# Mutating a minibinder against an IclR family regulator

The target is an IclR family transcriptional regulator from Actinomycetes: MSNPTRRVVALLDFLGRHPGRTYSLSELARELEISKSTLHALVETLVEAGYLIRHEDTKAIELGPVLAGIGHSALGRRGHLIDSLRPAMETIARTLDSHCLVSADIGDWIVPLAAAGEPSRVTTLFRVGGRSNPFAPPMGILFLPGRTMSEIHDWLGRARPALGAVEQELNLSAIDVLRTNGFAAAARLDAKARLERALDELHLGKRPEHSESVTALLSEMRRAPYVLLDFDDPNAREIDWIGVPLLDGRSRVTLALVVLNLPSPMSGPDVLKVARYLRASLAVHPEVRLFDGTGTATDPNTESYDGPYSS

The starting binder has 73 residues: SDFDEGDILWQLEIELPDSGISLTIFVDKKKDAKAKVLSKNIRVKEIKKSDDEVIFILENKDGFELKLTVDLN

The predicted pose of the binder on its target:
């Protein structure tokens, strides 16, 4: 069942992935690969309902404020906790000159629910409401500590292409490190950096030096322990993200806080300093529970995963 | 989803927010390969699919190209 309903979903998804941008009817019709007359009918209904706004002067289209009310209701009990965390998120983003997200899993996807930092510098996949991070390796690892081994194997099995035995063991080791430390950090992959550089050069009107293999990038992303397994290395590396799982009262990871767009390479000890800062900033909130990252026992039982969109 | 989960071979999303670039690549055995790029200066020029690989060709306004390959094996 796809036609009108799927078109509405696709339209809202597209606009949600590109917040801060507005689009003409022609641009949206092209992007969604539907006729302008069909799109016009959809937009007219959505504008009437307040789900979209069409600006009177430019005729540009963007998301409307009714969706904010629906989104607030959809947060449920998590909304209170997230609202209480926003000042800390803003302070973290400012202090680290970075972007700070709080994310949740929704079954098939990892979804950012709140963000702090300069919006124009955050990828659309890490902006609030982005449904582009499937809950499959490497995405969602912050949600895996404390899940059953059956649940962890289900997550491993969602990888495409399928993981080999070595890759599965690396993910299991990463989950153990995450449970023990109460945080995880991911280093930037060389293949991703090369693809990003090639795209940027092309955007600037230059000729990229080489073709890039998407297969090699995805293979590299899955084989390396992109999540750091120890923090003793004195050499600085680019760090894609640092994340802290948040436990609920039943010791399940229901939210994860992630910082990304960190401006400077970090040694292992530097990562530990940032992680301690993040955990301390969160620990002052009475509704937040954390794994014991200092070696004192707390309830370590949880799950997670969110690789921010480093993949 | 409308299809079995096993029909999707490869999916990649990359975004460069400072440059305003978004790239999505999608390969499905039952559906053709798709790529979307959102950029002021880059478009998808061509998608070449064979038994062994898919090649996505991106092009800027100056005519320079970037080839992205997906090995179907």
């Amino acid at each position: 069942m796809s036609n009108p309903t799927r078109r509405v979903v696709a339209l809202l998804d597209f606009l949600g992935r590109h917040p801060g941008r507005t689009y003409s009817l022609s641009e949206l019709a092209r992007e969604l690969e539907i006729s302008k007359s069909t799109l016009h009918a959809l937009v007219e209904t959505l504008v009437e309902a307040g789900y979209l706004i069409r600006h009177e002067d430019t005729k540009a289209i963007e998301l409307g404020p009714v969706l904010a009310g629906i989104g607030h209701s959809a947060l449920g009990r998590r909304g209170h906790l997230i609202d209480s965390l926003r000042p800390a998120m803003e302070t973290i983003a400012r202090t680290l000159d970075s972007h700070c997200l709080v994310s949740a899993d929704i079954g098939d996807w990892i979804v950012p629910l709140a963000a702090a930092g300069e919006p124009s510098r955050v990828t659309t996949l890490f902006r609030v409401g982005g449904r582009s991070n499937p809950f499959a390796p490497p995405m969602g690892i912050l949600f895996l500590p404390g899940r059953t081994m059956s649940e962890i194997h289900d997550w491993l099995g969602r990888a495409r292409p399928a993981l080999g035995a070595v890759e599965q063991e690396l993910n299991l080791s990463a989950i153990d490190v995450l449970r023990t430390n109460g945080f995880a950090a991911a280093a930037r992959l060389d293949a991703k950096a090369r693809l990003e550089r090639a795209l940027d050069e092309l955007h600037l009107g230059k000729r990229p030096e080489h073709s890039e293999s998407v297969t090699a990038l995805l293979s590299e992303m899955r084989r390396a322990p992109y999540v750091l397994l120890d923090f003793d290395d004195p050499n600085a590396r680019e760090i894609d993200w640092i994340g802290v799982p948040l436990l609920d009262g039943r010791s399940r990871v229901t939210l994860a806080l992630v910082v990304l767009n960190l401006p400077s390479p970090m040694s292992g000890p530097d990562v530990l300093k940032v992680a301690r800062y993040l955990r301390a900033s969160l620990a002052v909130h009475p509704e937040v529970r954390l794994f014991d990252g200092t070696g004192t026992a707390t309830d370590p039982n949880t799950e997670s995963y969110d690789g921010p969109y480093s993949s | 989803s409308d299809f079995d989960e096993g029909d999707i071979l490869w999916q990649l999303e990359i975004e460069l927010p400072d440059s305003g670039i978004s790239l999505t690549i999608f390969v499905d055995k039952k559906k053709d390969a798709k790529a979307k790029v959102l950029s002021k200066n880059i478009r998808v020029k061509e998608i070449k699919k064979s038994d062994d690989e898919v090649i996505f060709i991106l092009e800027n306004k100056d005519g320079f190209e970037l080839k992205l390959t997906v090995d179907l094996n």

The site centers on the target's helical stretch from Lys192 to His203, the loop after it, and Val214 to Leu218. The binder covers these mainly with its first and sixth strands, and also reaches target Arg121 to Leu125. All structures and outcomes here are computed, and none has been tested experimentally.

Each step mutates the reference, meaning the best binder so far.

## Step 1: Asp2Phe, Glu13Pro, Ile42Arg

Predicted affinity falls sharply with these three mutations. Binder Glu13 originally lies against target Leu125, Ile42 against Leu202 and His203, and Asp2 grazes Arg6. The mutant has no reliable pose. Proline may disrupt the first strand, and arginine may suit a nonpolar contact poorly, but their effects cannot be separated.

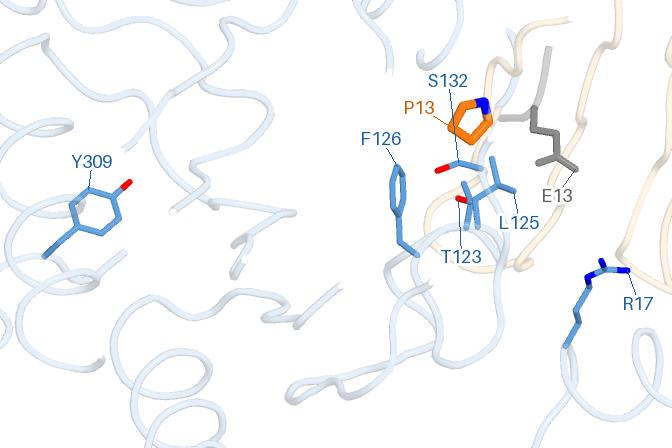
Glu13Pro near target Thr123, Leu125 and Phe126, with the old side chain gray, the new one orange and target residues blue. In every panel, a dashed line is a polar contact in that particular model; the text follows the consensus of the predictions, so the two can differ.

## Step 2: Pro17Val

Pro17Val leaves predicted binding essentially unchanged. The binder's loop proline rests on target Arg121, Val122 and Thr123, whereas valine only brushes Pro119 and Val122. That packing seems dispensable in this pose. The starting design remains the reference.

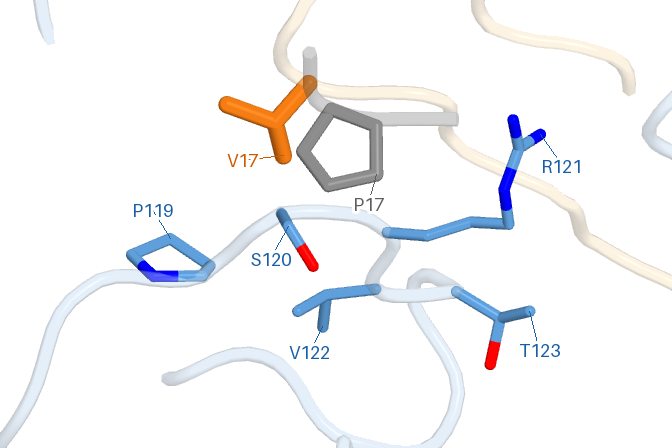
Pro17Val beside target Pro119 to Thr123.

## Step 3: Leu16Phe

With Leu16Phe, the modelled interaction gets much stronger. In the binder's first strand, leucine contacts target Glu196, Leu199 and Asp200. Phenylalanine keeps the first two and trades Asp200 for Lys192 and Leu195, so the larger ring plausibly finds a more hydrophobic seat on the helix.

The pose shifts too: binder Ile14 reaches target Met221, and Gln11 forms a backbone hydrogen bond with target Arg160. This design becomes the reference.

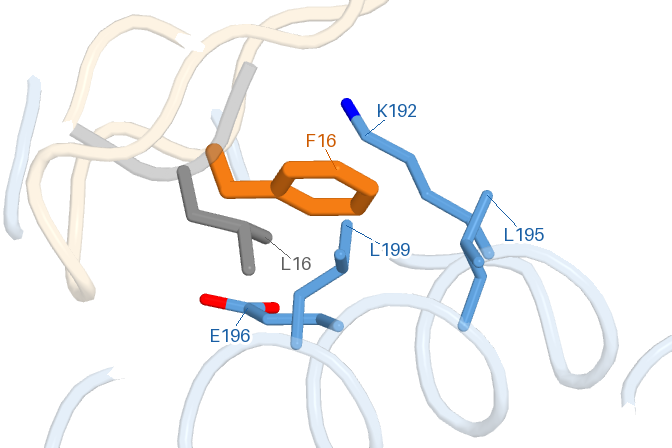
Leu16Phe among target Lys192, Leu195, Glu196 and Leu199, with the old binder overlaid on the new pose.

## Step 4: Ile8Tyr, Glu13Asp, Ile42Val

This trio is far less likely to bind, by the model. Binder Ile8 packs against target Arg160 and hydrogen-bonds to it through the backbone, while tyrosine finds no stable partner. Position 13 stays marginal, and Val42 retains target Leu202 and His203. The pose moves and binder Gln11 also loses its bond to Arg160, making that region a suspect.

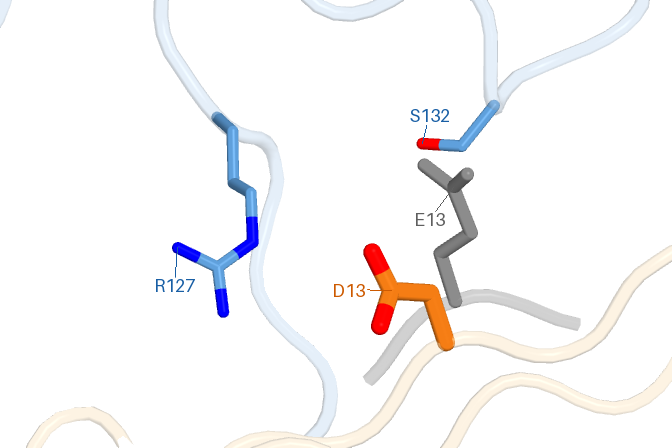
Glu13Asp near target Arg127 and Ser132, with the old binder overlaid on the new pose.

## Step 5: Phe64Tyr

Phe64Tyr makes no appreciable difference to predicted affinity. Both rings in the binder's sixth strand lie against target Lys206 and Arg207, although tyrosine loses Gly205. The hydroxyl apparently adds nothing, and the reference keeps phenylalanine.

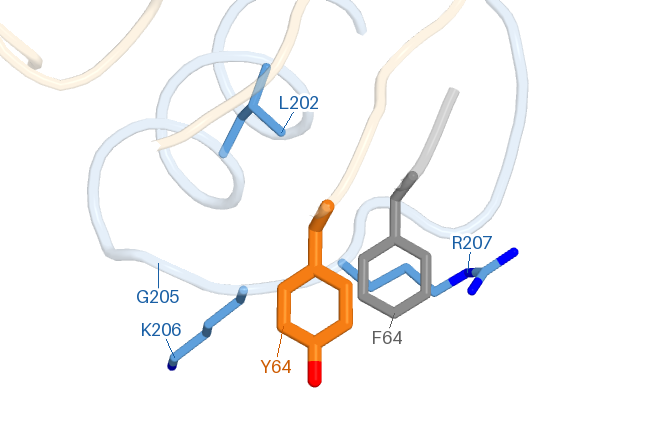
Phe64Tyr beside target Leu202, Gly205, Lys206 and Arg207.

## Step 6: Ser19Lys

Ser19Lys is expected to reduce affinity. The binder's loop serine hydrogen-bonds to target Glu196 and touches Asp200. Lysine makes a salt bridge with Asp200 but gives up Glu196, and backbone bonds to target Arg160 and Lys192 disappear elsewhere. The new charge pair seems insufficient to repay those losses.

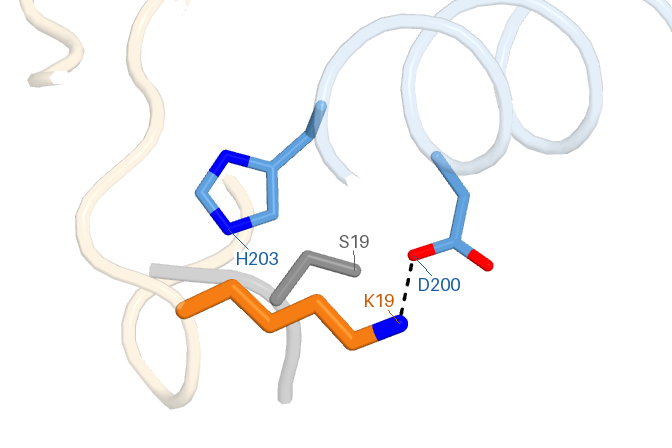
Ser19Lys near target Asp200 and His203, with the old binder overlaid on the new pose.

## Step 7: Glu13Arg, Leu23Glu, Glu59Asn

Together, these mutations greatly reduce predicted binding. Binder Leu23, in the second strand, covers target Leu199, a contact that glutamate loses. As the pose shifts, the formerly peripheral position 13 brings its arginine close to the like-charged target Arg17. Position 59 only grazes target Leu202 either way. Lost hydrophobic packing and repulsion could both contribute.

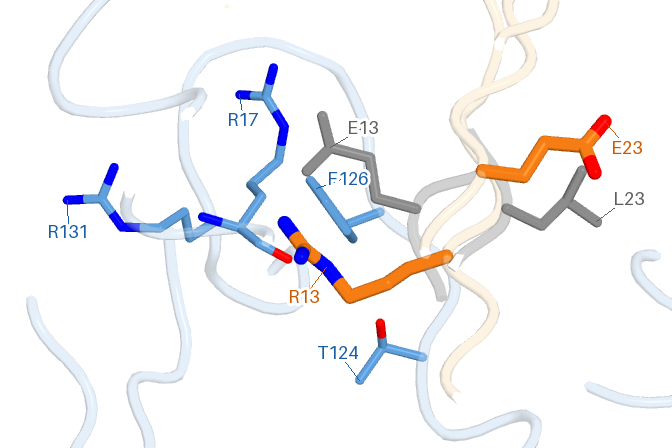
Glu13Arg and Leu23Glu with target Arg17, Thr124, Phe126 and Arg131, the old binder overlaid on the new pose.

## Step 8: Leu68Val

Leu68Val makes the modelled interaction much weaker. Leucine in the binder's sixth strand sits against target Glu212 and Val214, which the shorter valine hardly reaches. Binder Ile14 also loses target Met221. Side-chain length appears to matter here, even between similar hydrophobic residues.

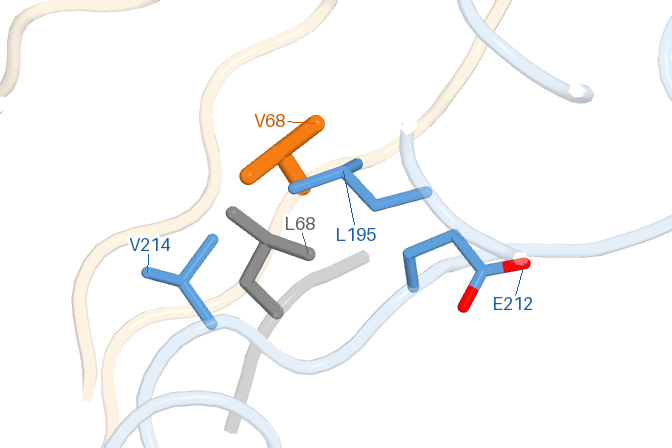
Leu68Val near target Leu195, Glu212 and Val214.

## Step 9: Glu13Asp, Pro17Val, Asp18Trp

Predicted affinity rises with this combination. Binder Asp18 has a salt bridge to target Arg188 and a hydrogen bond to Asn261, but sits near the like-charged Glu196. Tryptophan packs against all three, hydrogen-bonds to Asp240 and makes a backbone bond to Glu196. Binder Val17 keeps proline's contacts with target Phe126 and Asn261 and adds Asp240, while position 13 remains marginal.

Broader packing and relief of repulsion may explain the gain, though no mutation is isolated in this background. All three enter the reference.

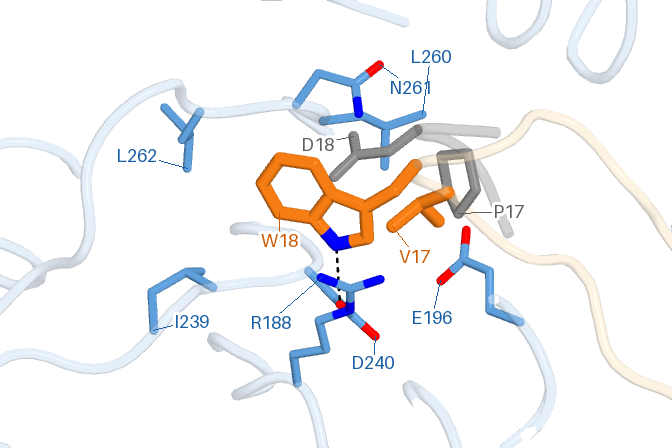
Asp18Trp and Pro17Val near target Arg188, Glu196, Asp240 and Asn261.

## Step 10: Glu15Asp, Val17Pro, Asp71Pro

These three mutations are expected to reduce affinity greatly. Binder Glu15 lies on target Leu125 and Phe126 and hydrogen-bonds to Ser132. In the shifted pose, neither the shorter Asp15 nor the restored Pro17 holds a lasting contact. Binder Pro71 touches target Thr215 and Leu218 but, lacking an amide hydrogen, loses the backbone bond to Thr215. Any of these losses could matter.

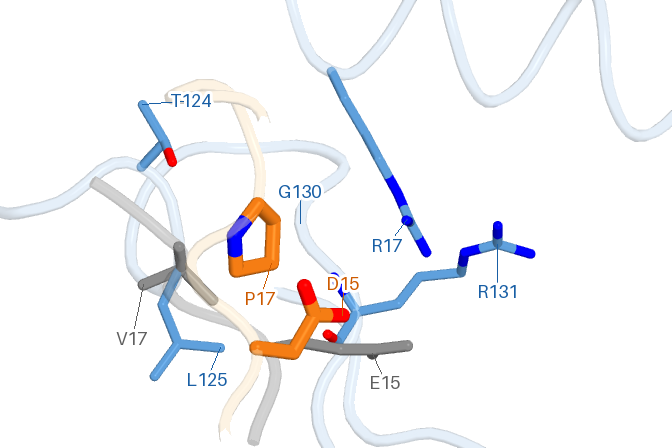
Val17Pro and Glu15Asp with target Arg17, Thr124, Leu125 and Arg131, the old binder overlaid on the new pose.

## Step 11: Asp13Met, Glu15Arg, Leu23Ala

By the model, this set makes binding much less likely. The pose shifts, and binder Arg15 merely skims target Asn133 in place of glutamate's packing and hydrogen bond. Ala23 loses target Leu199, and Met13 loses even aspartate's faint contacts. The result echoes steps 7 and 10 without isolating position 15 or 23.

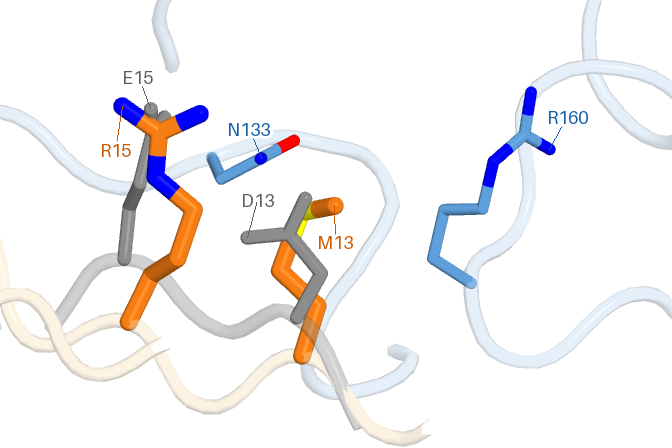
Glu15Arg and Asp13Met with target Asn133 and Arg160, the old binder overlaid on the new pose.

## Step 12: Ile8Glu

Ile8Glu lowers predicted affinity steeply. The binder's loop isoleucine rests against target Arg160. Glutamate could in principle form a salt bridge there, yet it makes no stable contact. The pose moves, and binder Trp10 loses target Val214 and Thr215. As with tyrosine in step 4, this suggests that isoleucine's compact, nonpolar packing helps seat the first strand.

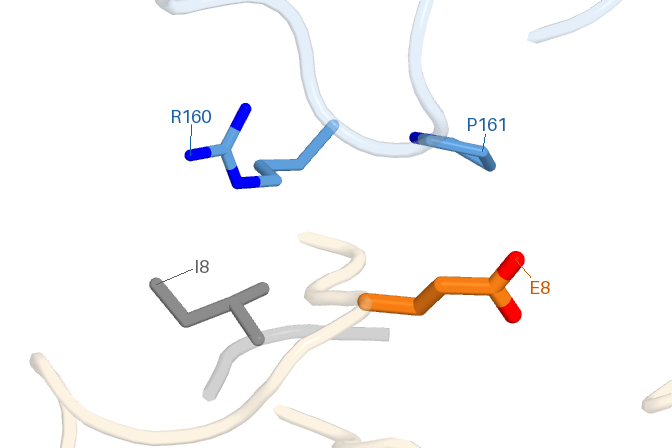
Ile8Glu beside target Arg160 and Pro161.

## Step 13: Leu9Val, Val17Met, Ser19Tyr

The modelled interaction weakens greatly with these mutations. Binder Met17 keeps target Phe126 but loses Asp240 and the backbone bond to Asn261. Tyr19 still touches target Glu196 and Asp200, without serine's hydrogen bonds to Glu196 and Arg121. Position 9 stays peripheral. Larger side chains may disturb this loop's bonding, consistent with step 6.

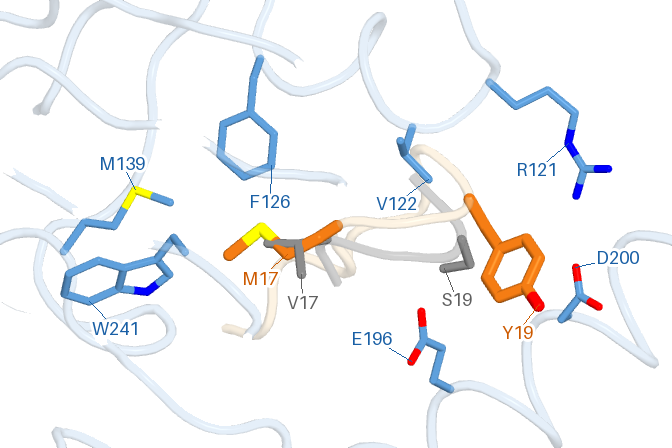
Val17Met and Ser19Tyr near target Arg121, Phe126, Glu196 and Asp200.

## Step 14: Trp18Tyr, Asp62Phe, Val70Ala

Predicted binding is reduced by this group. Binder Tyr18 keeps target Arg188 and the backbone bond to Glu196, but loses the packing on Glu196 and Asn261 and the bond to Asp240. Binder Phe62 settles against target Gly205, while position 70 remains marginal. The smaller ring at 18 is a plausible but unproven cause.

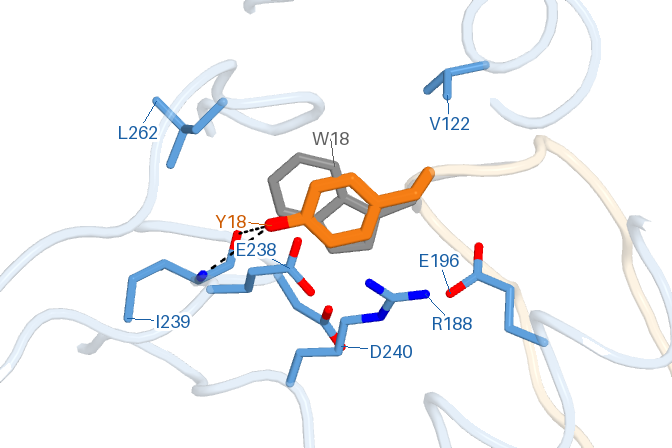
Trp18Tyr near target Arg188, Glu196 and Asp240.

## Step 15: Ile21Met

Ile21Met lowers predicted affinity. Both side chains in the binder's second strand contact target Leu199, Asp200 and His203, so the contacts do not explain the drop. Methionine's greater flexibility may play a part.

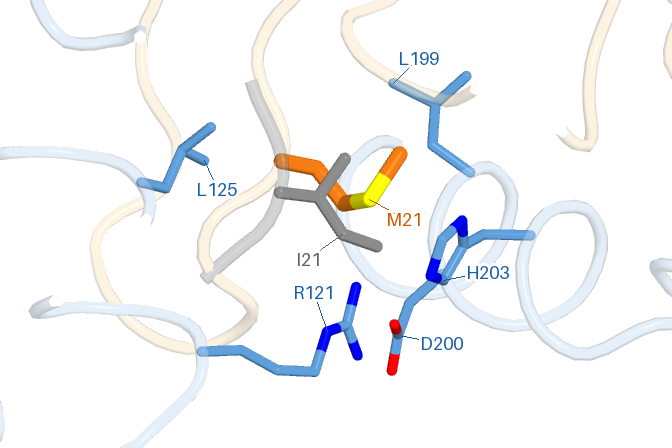
Ile21Met beside target Leu199, Asp200 and His203.

## The resulting design

The best design comes from step 9 and carries Glu13Asp, Leu16Phe, Pro17Val and Asp18Trp. Its interface is modelled with confidence, and its predicted affinity is far above that of the start.

Its sequence is: SDFDEGDILWQLDIEFVWSGISLTIFVDKKKDAKAKVLSKNIRVKEIKKSDDEVIFILENKDGFELKLTVDLN

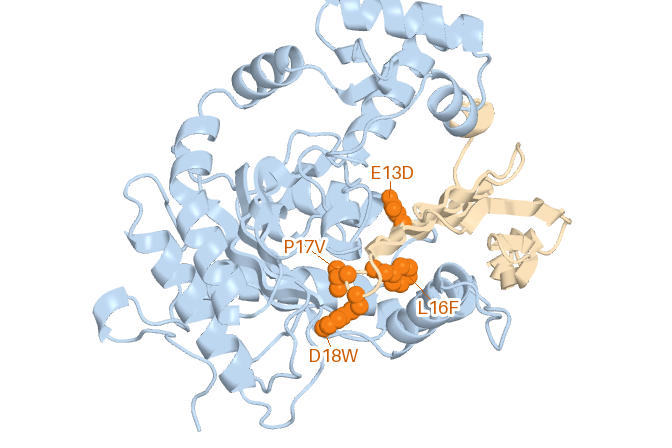
The final complex, with the target pale blue, the binder pale orange and the side chains that differ from the start as orange spheres.

## What this target wants

The predictions favor hydrophobic side chains of well-matched size. Single mutations support phenylalanine at binder position 16 against target Leu195 and Leu199, isoleucine at 8 against Arg160, leucine at 68 against Val214, and isoleucine at 21 against Leu199 and His203. They also support a small hydrogen-bonding serine at 19, beside target Glu196. Position 64 accepts phenylalanine or tyrosine.

Combined mutations point more tentatively to tryptophan at binder position 18, valine at 17, glutamate at 15 and leucine at 23. Binder Trp10 and the backbone bonds from residues 67, 69 and 71 to target Glu212, Val214 and Thr215 complete the main modelled contacts.

The predictions discourage shortening hydrophobic contacts, enlarging residue 19, and adding a charge simply because an opposite one is nearby. Proline in the contacting strands also looks risky, although it appears only alongside other mutations.